Interviewer: A histidine, able to give or accept a hydrogen bond, sits on a strand of our site on Host attachment protein, with helices nearby. The binder is a nanobody, numbered sequentially along its chain, as is the target.

The target sequence is MSRFDIGHKSWVIVCDGAKALFLRNDGDAGLVNLTVVDHQSQPDEATRDLGSDRPGRVHQSQGAGRSAMEDTDWHEQAEADFLKDVAGKIEKLVQSHEIKAMILVAPPKALGILRPELASLPEGVLRAEVDKDLVKMTVPEIEKHLAALR

The starting nanobody, our first baseline, is EVQLLESGGGEVQPGGSLRLSCAASGFTFSASQMSWYRQAPGKQREWVSVIYVSGITRYAESVKGRFTISRDNAKNTLYLQMSSLRAEDTAVYYCAKEVVEFNDPGFMWGQGTLVTVKP

Structure prediction before any mutation:
């Protein structure tokens, strides 16, 4: 069985630093049918905090600490906080035996943050990591990408 | 089905305090990130605060240091403690949970609770 095979009731967690899809295969490895069990996103803080719909339009209107060097720090902390929460949710689902096997799909930077947070998962639960940014795709598109890896 | 009911709004003087509550049902509250949003007359709904499942909290810059989000998982209730209230905090406040309908993400909102800070 390929490490990318998605068995019945196996999970696929697709995320980046801003969004996470918690998918479960309600089919089987031969007829994958991913159901969206949950969705999380971090708030669209950059747009609302800056008083506009677009990041970077308002550079200092909200007070001190919003310099050019700060932009990297602020975004990195928000992404790290979000991904830490995603990892915590995964751990709870594993502890409750809702997740027995899963594949994690995320861009390399997000995987680097998630990996240490998930180090305590029982052996065999995390079957594979896929370093792709698929969170913006539809469920059928995600299924197609994962099938191509088999 | 997801249901959210906000309460605790009212009239208050500048510098005053209010505590908002949101009673939640129809989902596993302890496993959900929860948010507060607000909408002033004539303006778009804006994010106020989020509490993650882990307990990490984040705040919009305009309320940081004045508002505190918290939750009671045993009572399925989300809170927003507001202090040092200003006229610009006048708005309808909404409890929010992300939901998925027809594989599309969206938000479930309550009916809202009005907070009025008198000039």
């Amino acid at each position: 069985m390929s490490r990318f095979d998605i068995g019945h009731k196996s999970w696929v967690i697709v995320c980046d630093g801003a969004k996470a899809l918690f998918l479960r295969n309600d089919g089987d490895a031969g007829l994958v049918n991913l159901t969206v069990v949950d969705h999380q996103s971090q708030p669209d803080e950059a747009t609302r905090d800056l008083g506009s719909d677009r990041p970077g339009r308002v550079h200092q209107s909200q007070g001190a600490g919003r310099s050019a060097m700060e932009d990297t720090d602020w975004h990195e902390q928000a992404e790290a906080d979000f991904l830490k929460d995603v990892a915590g949710k995964i751990e709870k689902l594993v502890q409750s035996h809702e997740i027995k096997a899963m594949i994690l799909v995320a861009p390399p930077k997000a995987l680097g943050i998630l990996r240490p947070e998930l180090a305590s998962l029982p052996e065999g639960v995390l079957r594979a990591e896929v370093d792709k940014d698929l969170v913006k795709m539809t469920v059928p598109e995600i299924e197609k990408h994962l099938a191509a890896l088999r | 089905e997801v249901q959210l009911l906000e309460s605790g709004g009212g009239e208050v003087q500048p510098g005053g305090s209010l505590r908002l509550s949101c009673a939640a049902s129809g989902f596993t509250f302890s496993a959900s990130q929860m948010s507060w949003y607000r909408q002033a007359p004539g303006k778009q709904r804006e994010w106020v605060s989020v509490i993650y499942v882990s307990g990490i909290t984040r705040y919009a810059e305009s309320v940081k240091g004045r508002f505190t989000i918290s939750r009671d998982n045993a009572k399925n209730t989300l809170y927003l403690q507001m202090s040092s209230l200003r006229a610009e905090d006048t708005a309808v406040y909404y409890c929010a949970k992300e939901v998925v309908e027809f594989n599309d993400p969206g938000f479930m909102w309550g009916q809202g609770t009005l907070v009025t800070v008198k000039p």

What kind of evidence do we have?

Designer: Every structure and outcome here is a computed prediction, and none comes from an experiment.

Interviewer: Does Q33L, in CDR1, gain affinity?

Designer: No, predicted affinity falls. The binder's Q33 hydrogen-bonds to target Q40 and the backbone of S41. A leucine side chain cannot make those bonds, which may explain the loss, though the mutant cannot be placed reliably on the target.

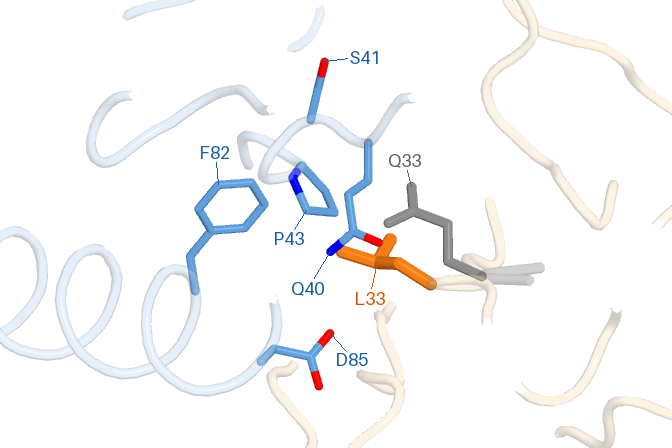
Q33L near target Q40, S41 and P43, with the old side chain gray, the new one orange and target residues blue. Dashes in these pictures mark polar contacts in a single prediction; the discussion ignores those that don't recur across predictions.

Interviewer: Should I expect E98V, in CDR3, to leave binding intact or change it?

Designer: Expect a change for the worse. The glutamate hydrogen-bonds to target H39 and S41 and rests against Q40. The valine mutant's pose is uncertain, but losing a polar group beside this polar strand is a plausible cause.

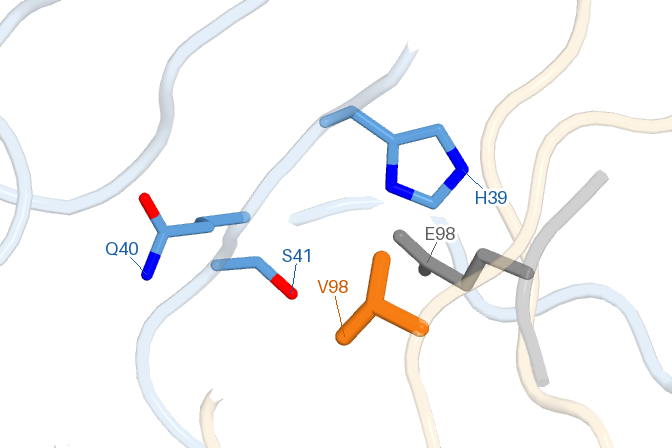
E98V beside target H39, Q40 and S41.

Interviewer: How does A31L rank against the baseline?

Designer: Far above it in predicted binding, so it becomes the baseline. This CDR1 alanine only grazes target K89. With leucine the pose shifts, the binder's backbone hydrogen-bonds to K89, and the side chain lies against target K92, probably using the lysine's long hydrocarbon stem. Binder K64 also meets target W74.

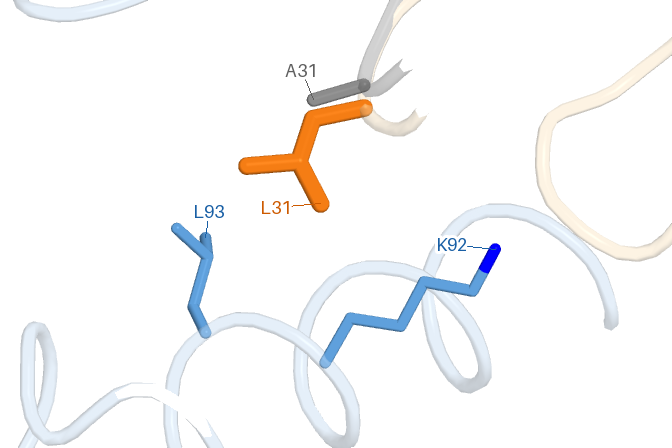
A31L beside target K92 and L93.

Interviewer: Is L31G an affinity-raising mutation?

Designer: No, computed affinity drops sharply. The packing against target K92 and the backbone bond to K89 both go, as does the W74 contact. Glycine has no side chain to offer the helix, and it may also loosen the loop.

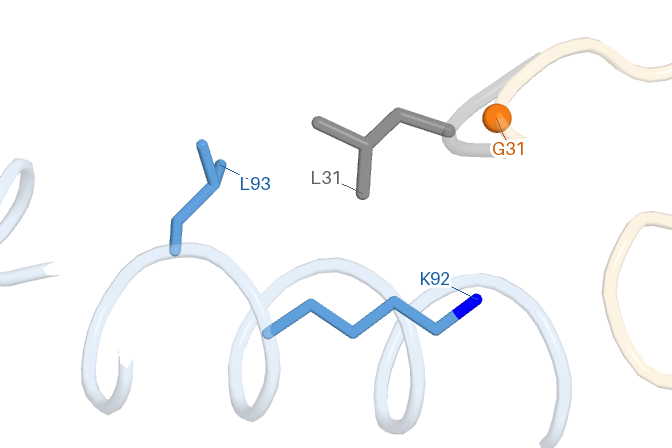
L31G with target K92 and L93.

Interviewer: Does S30T, next door, alter binding?

Designer: It is predicted to leave binding intact. Serine and threonine both just brush target K92, so the added methyl seems to have little to do. The baseline keeps serine.

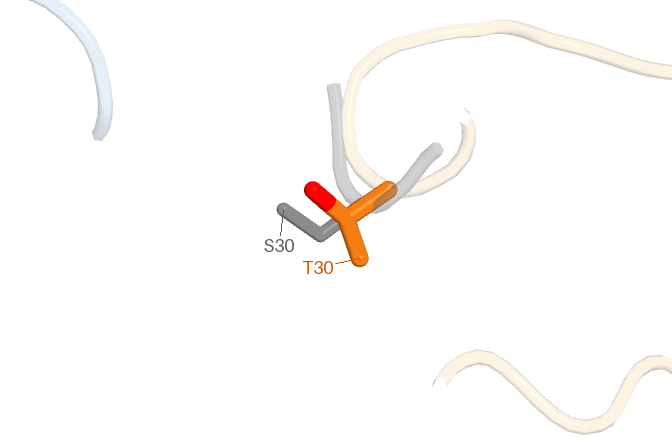
S30T, with no target residue close enough to draw.

Interviewer: Where would you place E98Q?

Designer: Below the baseline in modelled binding. Glutamine still touches target S41 and bonds to its backbone, but loses the hydrogen bonds to the H39 and S41 side chains. Contacts with target Q40 and W74 go too, and binder N103 leaves target V36. Matching glutamate's shape is apparently not enough.

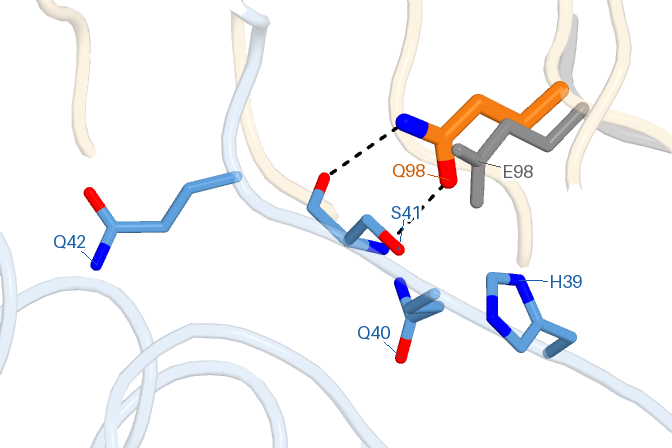
E98Q beside target H39, Q40, S41 and Q42.

Interviewer: Does Y52H, in CDR2, improve affinity?

Designer: No, it lowers predicted affinity. Tyrosine lies across target D81, F82 and D85 on a helix. Histidine hydrogen-bonds to target Q42 and D85 but gives up D81, and in the shifted pose binder R58 trades target A78 for Q42 and P43. The new bonds seem not to repay the lost packing.

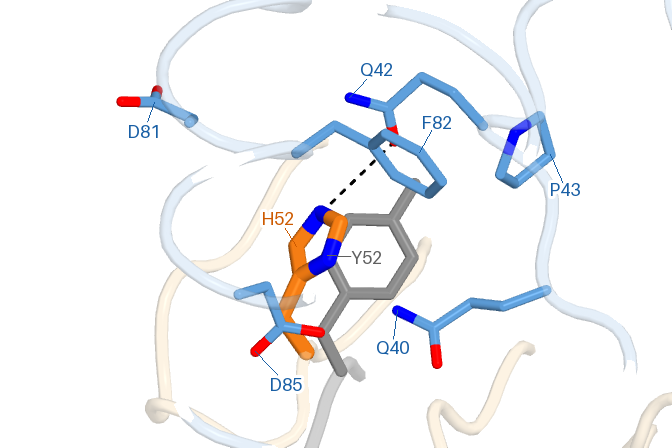
Y52H among target Q42, D81, F82 and D85.

Interviewer: Would P105Q preserve binding or change it?

Designer: Preserve it, by prediction. This CDR3 proline rests on target H39, and so does glutamine, which adds a hydrogen bond to S41. The pose moves and the target W74 contact is lost. With no net benefit, proline stays.

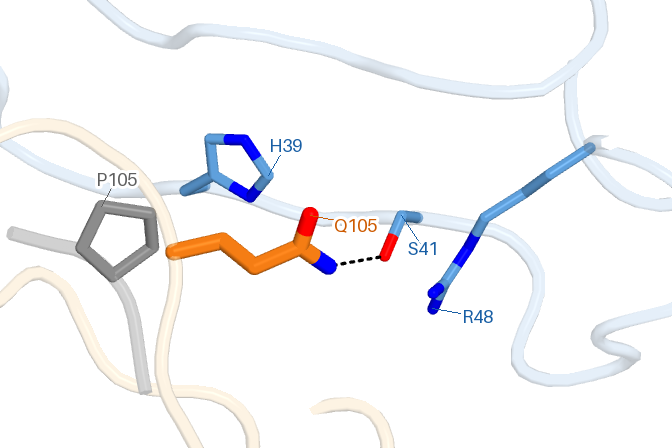
P105Q near target H39, S41 and R48.

Interviewer: How does Q33N compare with the baseline?

Designer: Its predicted binding is far below. Glutamine reaches the backbone of target S41, and asparagine carries the same amide on a shorter arm. Together with the leucine mutant, this suggests that both polarity and reach matter, although there is no trustworthy pose to confirm it.

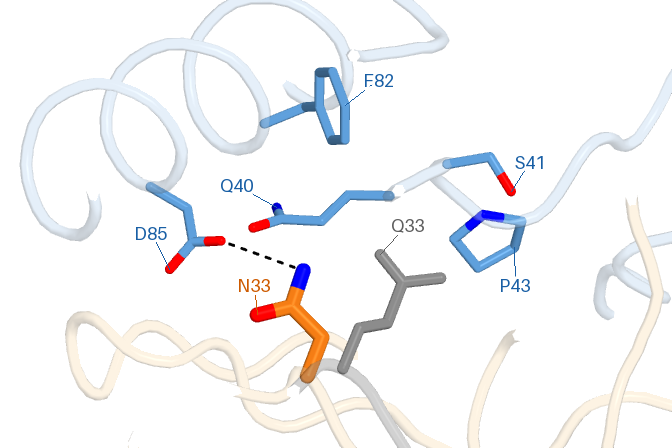
Q33N near target Q40, S41 and P43.

Interviewer: Is there affinity to gain from P105S?

Designer: No, computed affinity declines. Serine only skims target H39 and S41, and binder N103 leaves target V36 as the pose shifts. Proline and glutamine both cover H39, so that packing may be what this position supplies.

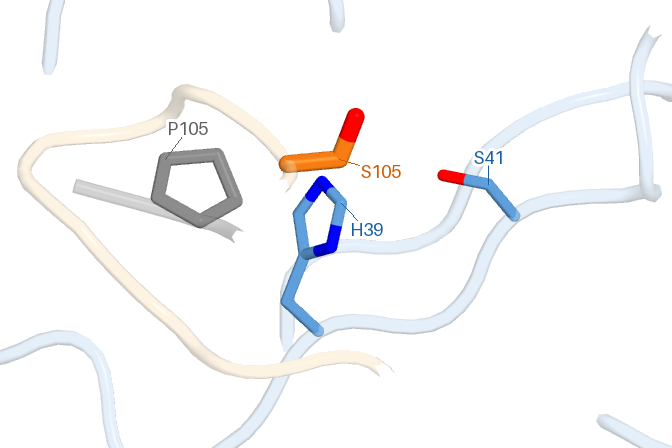
P105S beside target H39 and S41.

Interviewer: Should V100F make a difference to binding?

Designer: Binding is expected to stay about the same. The CDR3 valine touches target V36, D38 and H39. Phenylalanine swaps D38 for L21, and the shifted pose brings binder Y52 onto target P43 while binder K64 and N103 lose contacts. The exchanges seem to cancel, and valine stays.

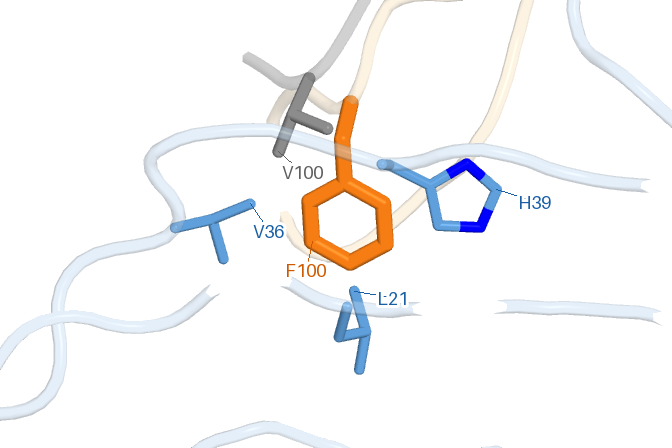
V100F near target L21, V36 and H39, with the old binder laid onto the new pose.

Interviewer: Where does the E98G mutant rank?

Designer: Below the baseline in predicted binding. Glycine holds no lasting contact where glutamate bonds to target H39 and S41. In the altered pose, binder V99 meets target S41 and P43, and binder D104 bonds to H39, but binder V100 leaves target V36 and D38. The neighbours apparently cannot make up the difference.

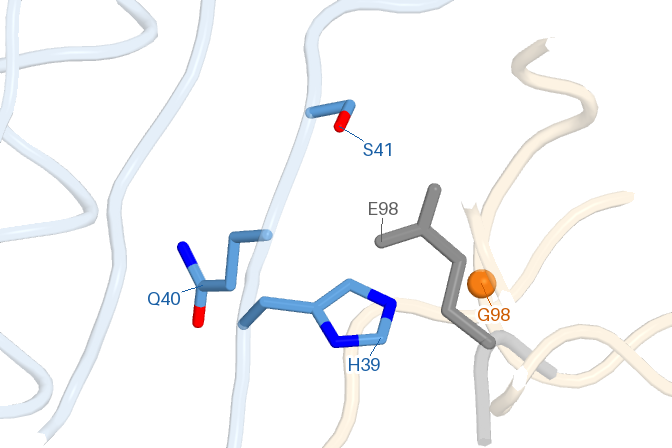
E98G beside target H39, Q40 and S41.

Interviewer: Does the charge reversal D104R raise affinity?

Designer: No, modelled affinity is essentially unchanged. The CDR3 aspartate has no consistent partner, while arginine sits near the like charge of target R57, and binder K64 leaves target W74. The contacts do not explain why this costs so little. Aspartate stays.

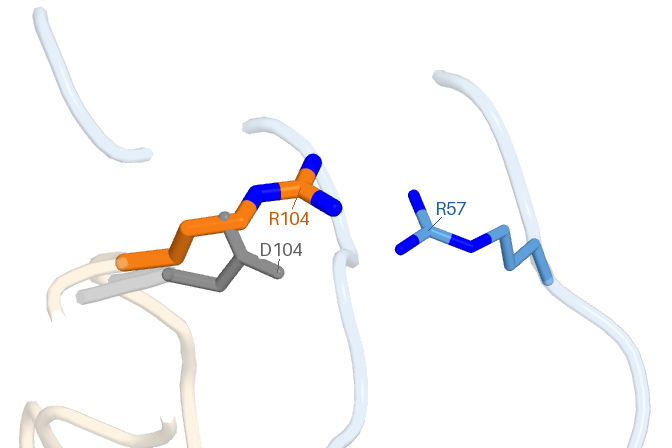
D104R near target R57, with the old binder laid onto the new pose.

Interviewer: Will R58Y leave binding as it is?

Designer: It changes predicted binding for the better and joins A31L in the baseline. The CDR2 arginine touches target A78 and forms a salt bridge with D81. Tyrosine keeps A78, and both packs against and hydrogen-bonds to D81, so a ring with a polar tip may suit this helix better.

The shift in pose could contribute too. Binder L31, Q33 and K97 gain contacts with target L93, Q40 and D38 respectively, while binder V100 and N103 lose some strand packing.

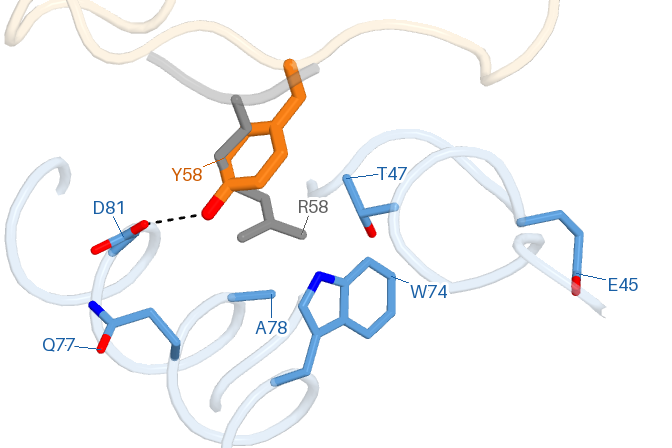
R58Y among target W74, Q77, A78 and D81.

Interviewer: How should E98N be ranked against that baseline?

Designer: Above it in predicted binding, and it is carried forward. Like glutamate, asparagine hydrogen-bonds to the side chains of target H39 and S41, which glutamine and glycine do not, so those bonds seem to matter more than charge.

Its shorter length may also let CDR3 settle along the strand. Binder V99 now bonds through its backbone to target H39, and binder N103 bonds to the backbone of target L34 and touches T35. Some contacts go, including position 98's bond to the S41 backbone and binder K97's salt bridge with target D38.

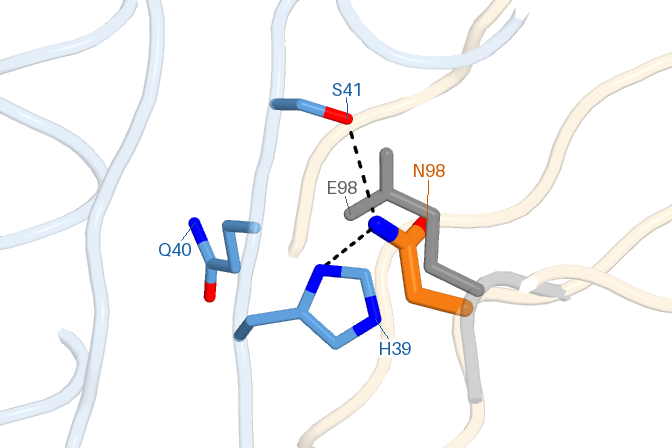
E98N beside target H39, Q40 and S41, with the old binder laid onto the new pose.

Interviewer: Does G106S add affinity?

Designer: No, it reduces computed affinity. The backbone of this CDR3 glycine hydrogen-bonds to target H39, whereas serine makes no stable contact. Binder V99 also loses its bond to H39, and binder Y58 its packing on target W74 and D81. Glycine may permit a loop shape that serine disfavors.

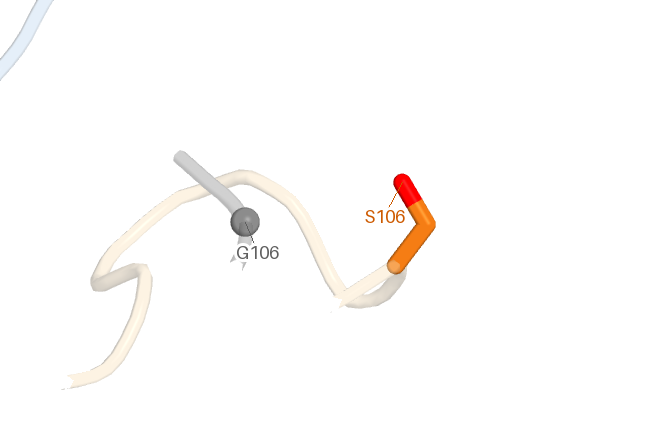
G106S, with the old binder laid onto the new pose and no target residue close enough to draw.

Interviewer: Should I expect L31N to maintain binding or change it?

Designer: Expect it to be much worse. Asparagine retains the backbone bond to target K89 but loses the packing on K92. The pose shifts, and binder N98 bonds to the backbone of target H39 instead of its side chain. Alanine and glycine also lack the K92 packing, which points to leucine's nonpolar bulk as the useful feature.

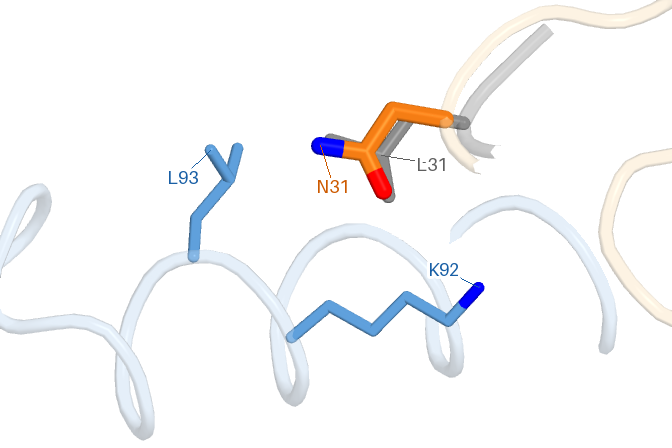
L31N beside target K92 and L93.

Interviewer: Where does V50L, in CDR2, stand against the baseline?

Designer: Far below it in predicted binding. Both side chains touch target P43, so that contact does not explain the drop. The pose moves, however, and binder V99, V100 and N103 lose contacts with target H39, V36 and L34 respectively, while binder K97 and D104 gain others. The larger leucine may push the nanobody out of register with the strand.

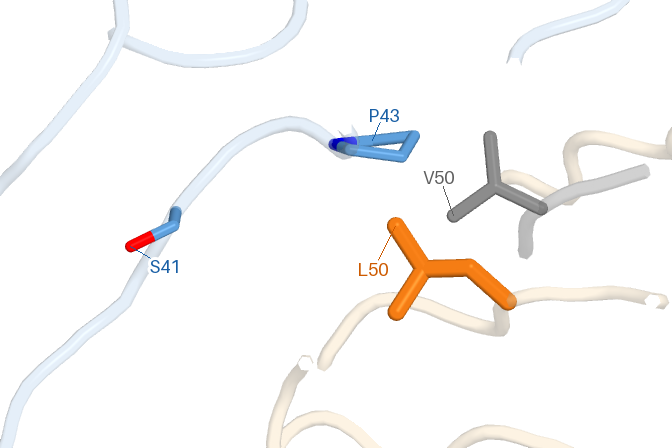
V50L near target S41 and P43.

Interviewer: Which design ranks highest overall?

Designer: A31L+R58Y+E98N, which is predicted to bind far better than the start and has a confidently modelled interface.

Its sequence is EVQLLESGGGEVQPGGSLRLSCAASGFTFSLSQMSWYRQAPGKQREWVSVIYVSGITYYAESVKGRFTISRDNAKNTLYLQMSSLRAEDTAVYYCAKNVVEFNDPGFMWGQGTLVTVKP

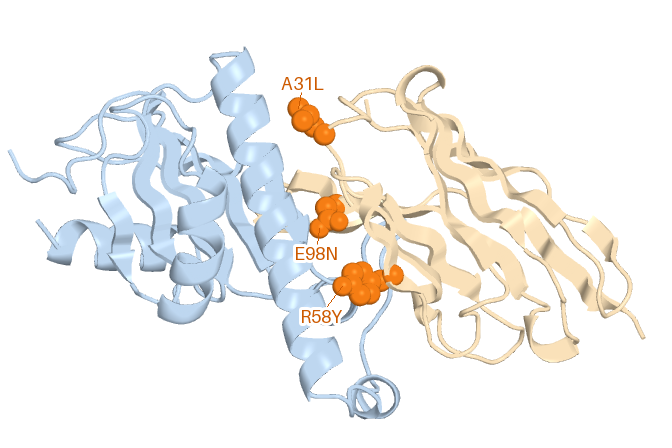
The whole final complex, with the target pale blue, the binder pale orange and the side chains of A31L+R58Y+E98N as orange spheres.

Interviewer: So what does this target want from a binder?

Designer: On the helical side, the predictions favor broad packing: leucine at binder position 31 against target K92, tyrosine at 52 over target F82 and D85, and tyrosine at 58 against target W74, A78 and D81. Along the strand, they favor precisely placed polar groups: glutamine at binder 33 reaching the backbone of target S41, and asparagine at 98 bonding to target H39 and S41. Around these, they favor valine at binder 50, glycine at 106, and a residue at 105 that covers target H39, either proline or glutamine.

Binder positions 30, 100 and 104 tolerate the mutations tried. The predictions argue against small or polar residues at 31, leucine or asparagine at 33, leucine at 50, histidine at 52, serine at 105 or 106, and a residue at 98 that gives up the side-chain bonds to target H39 and S41.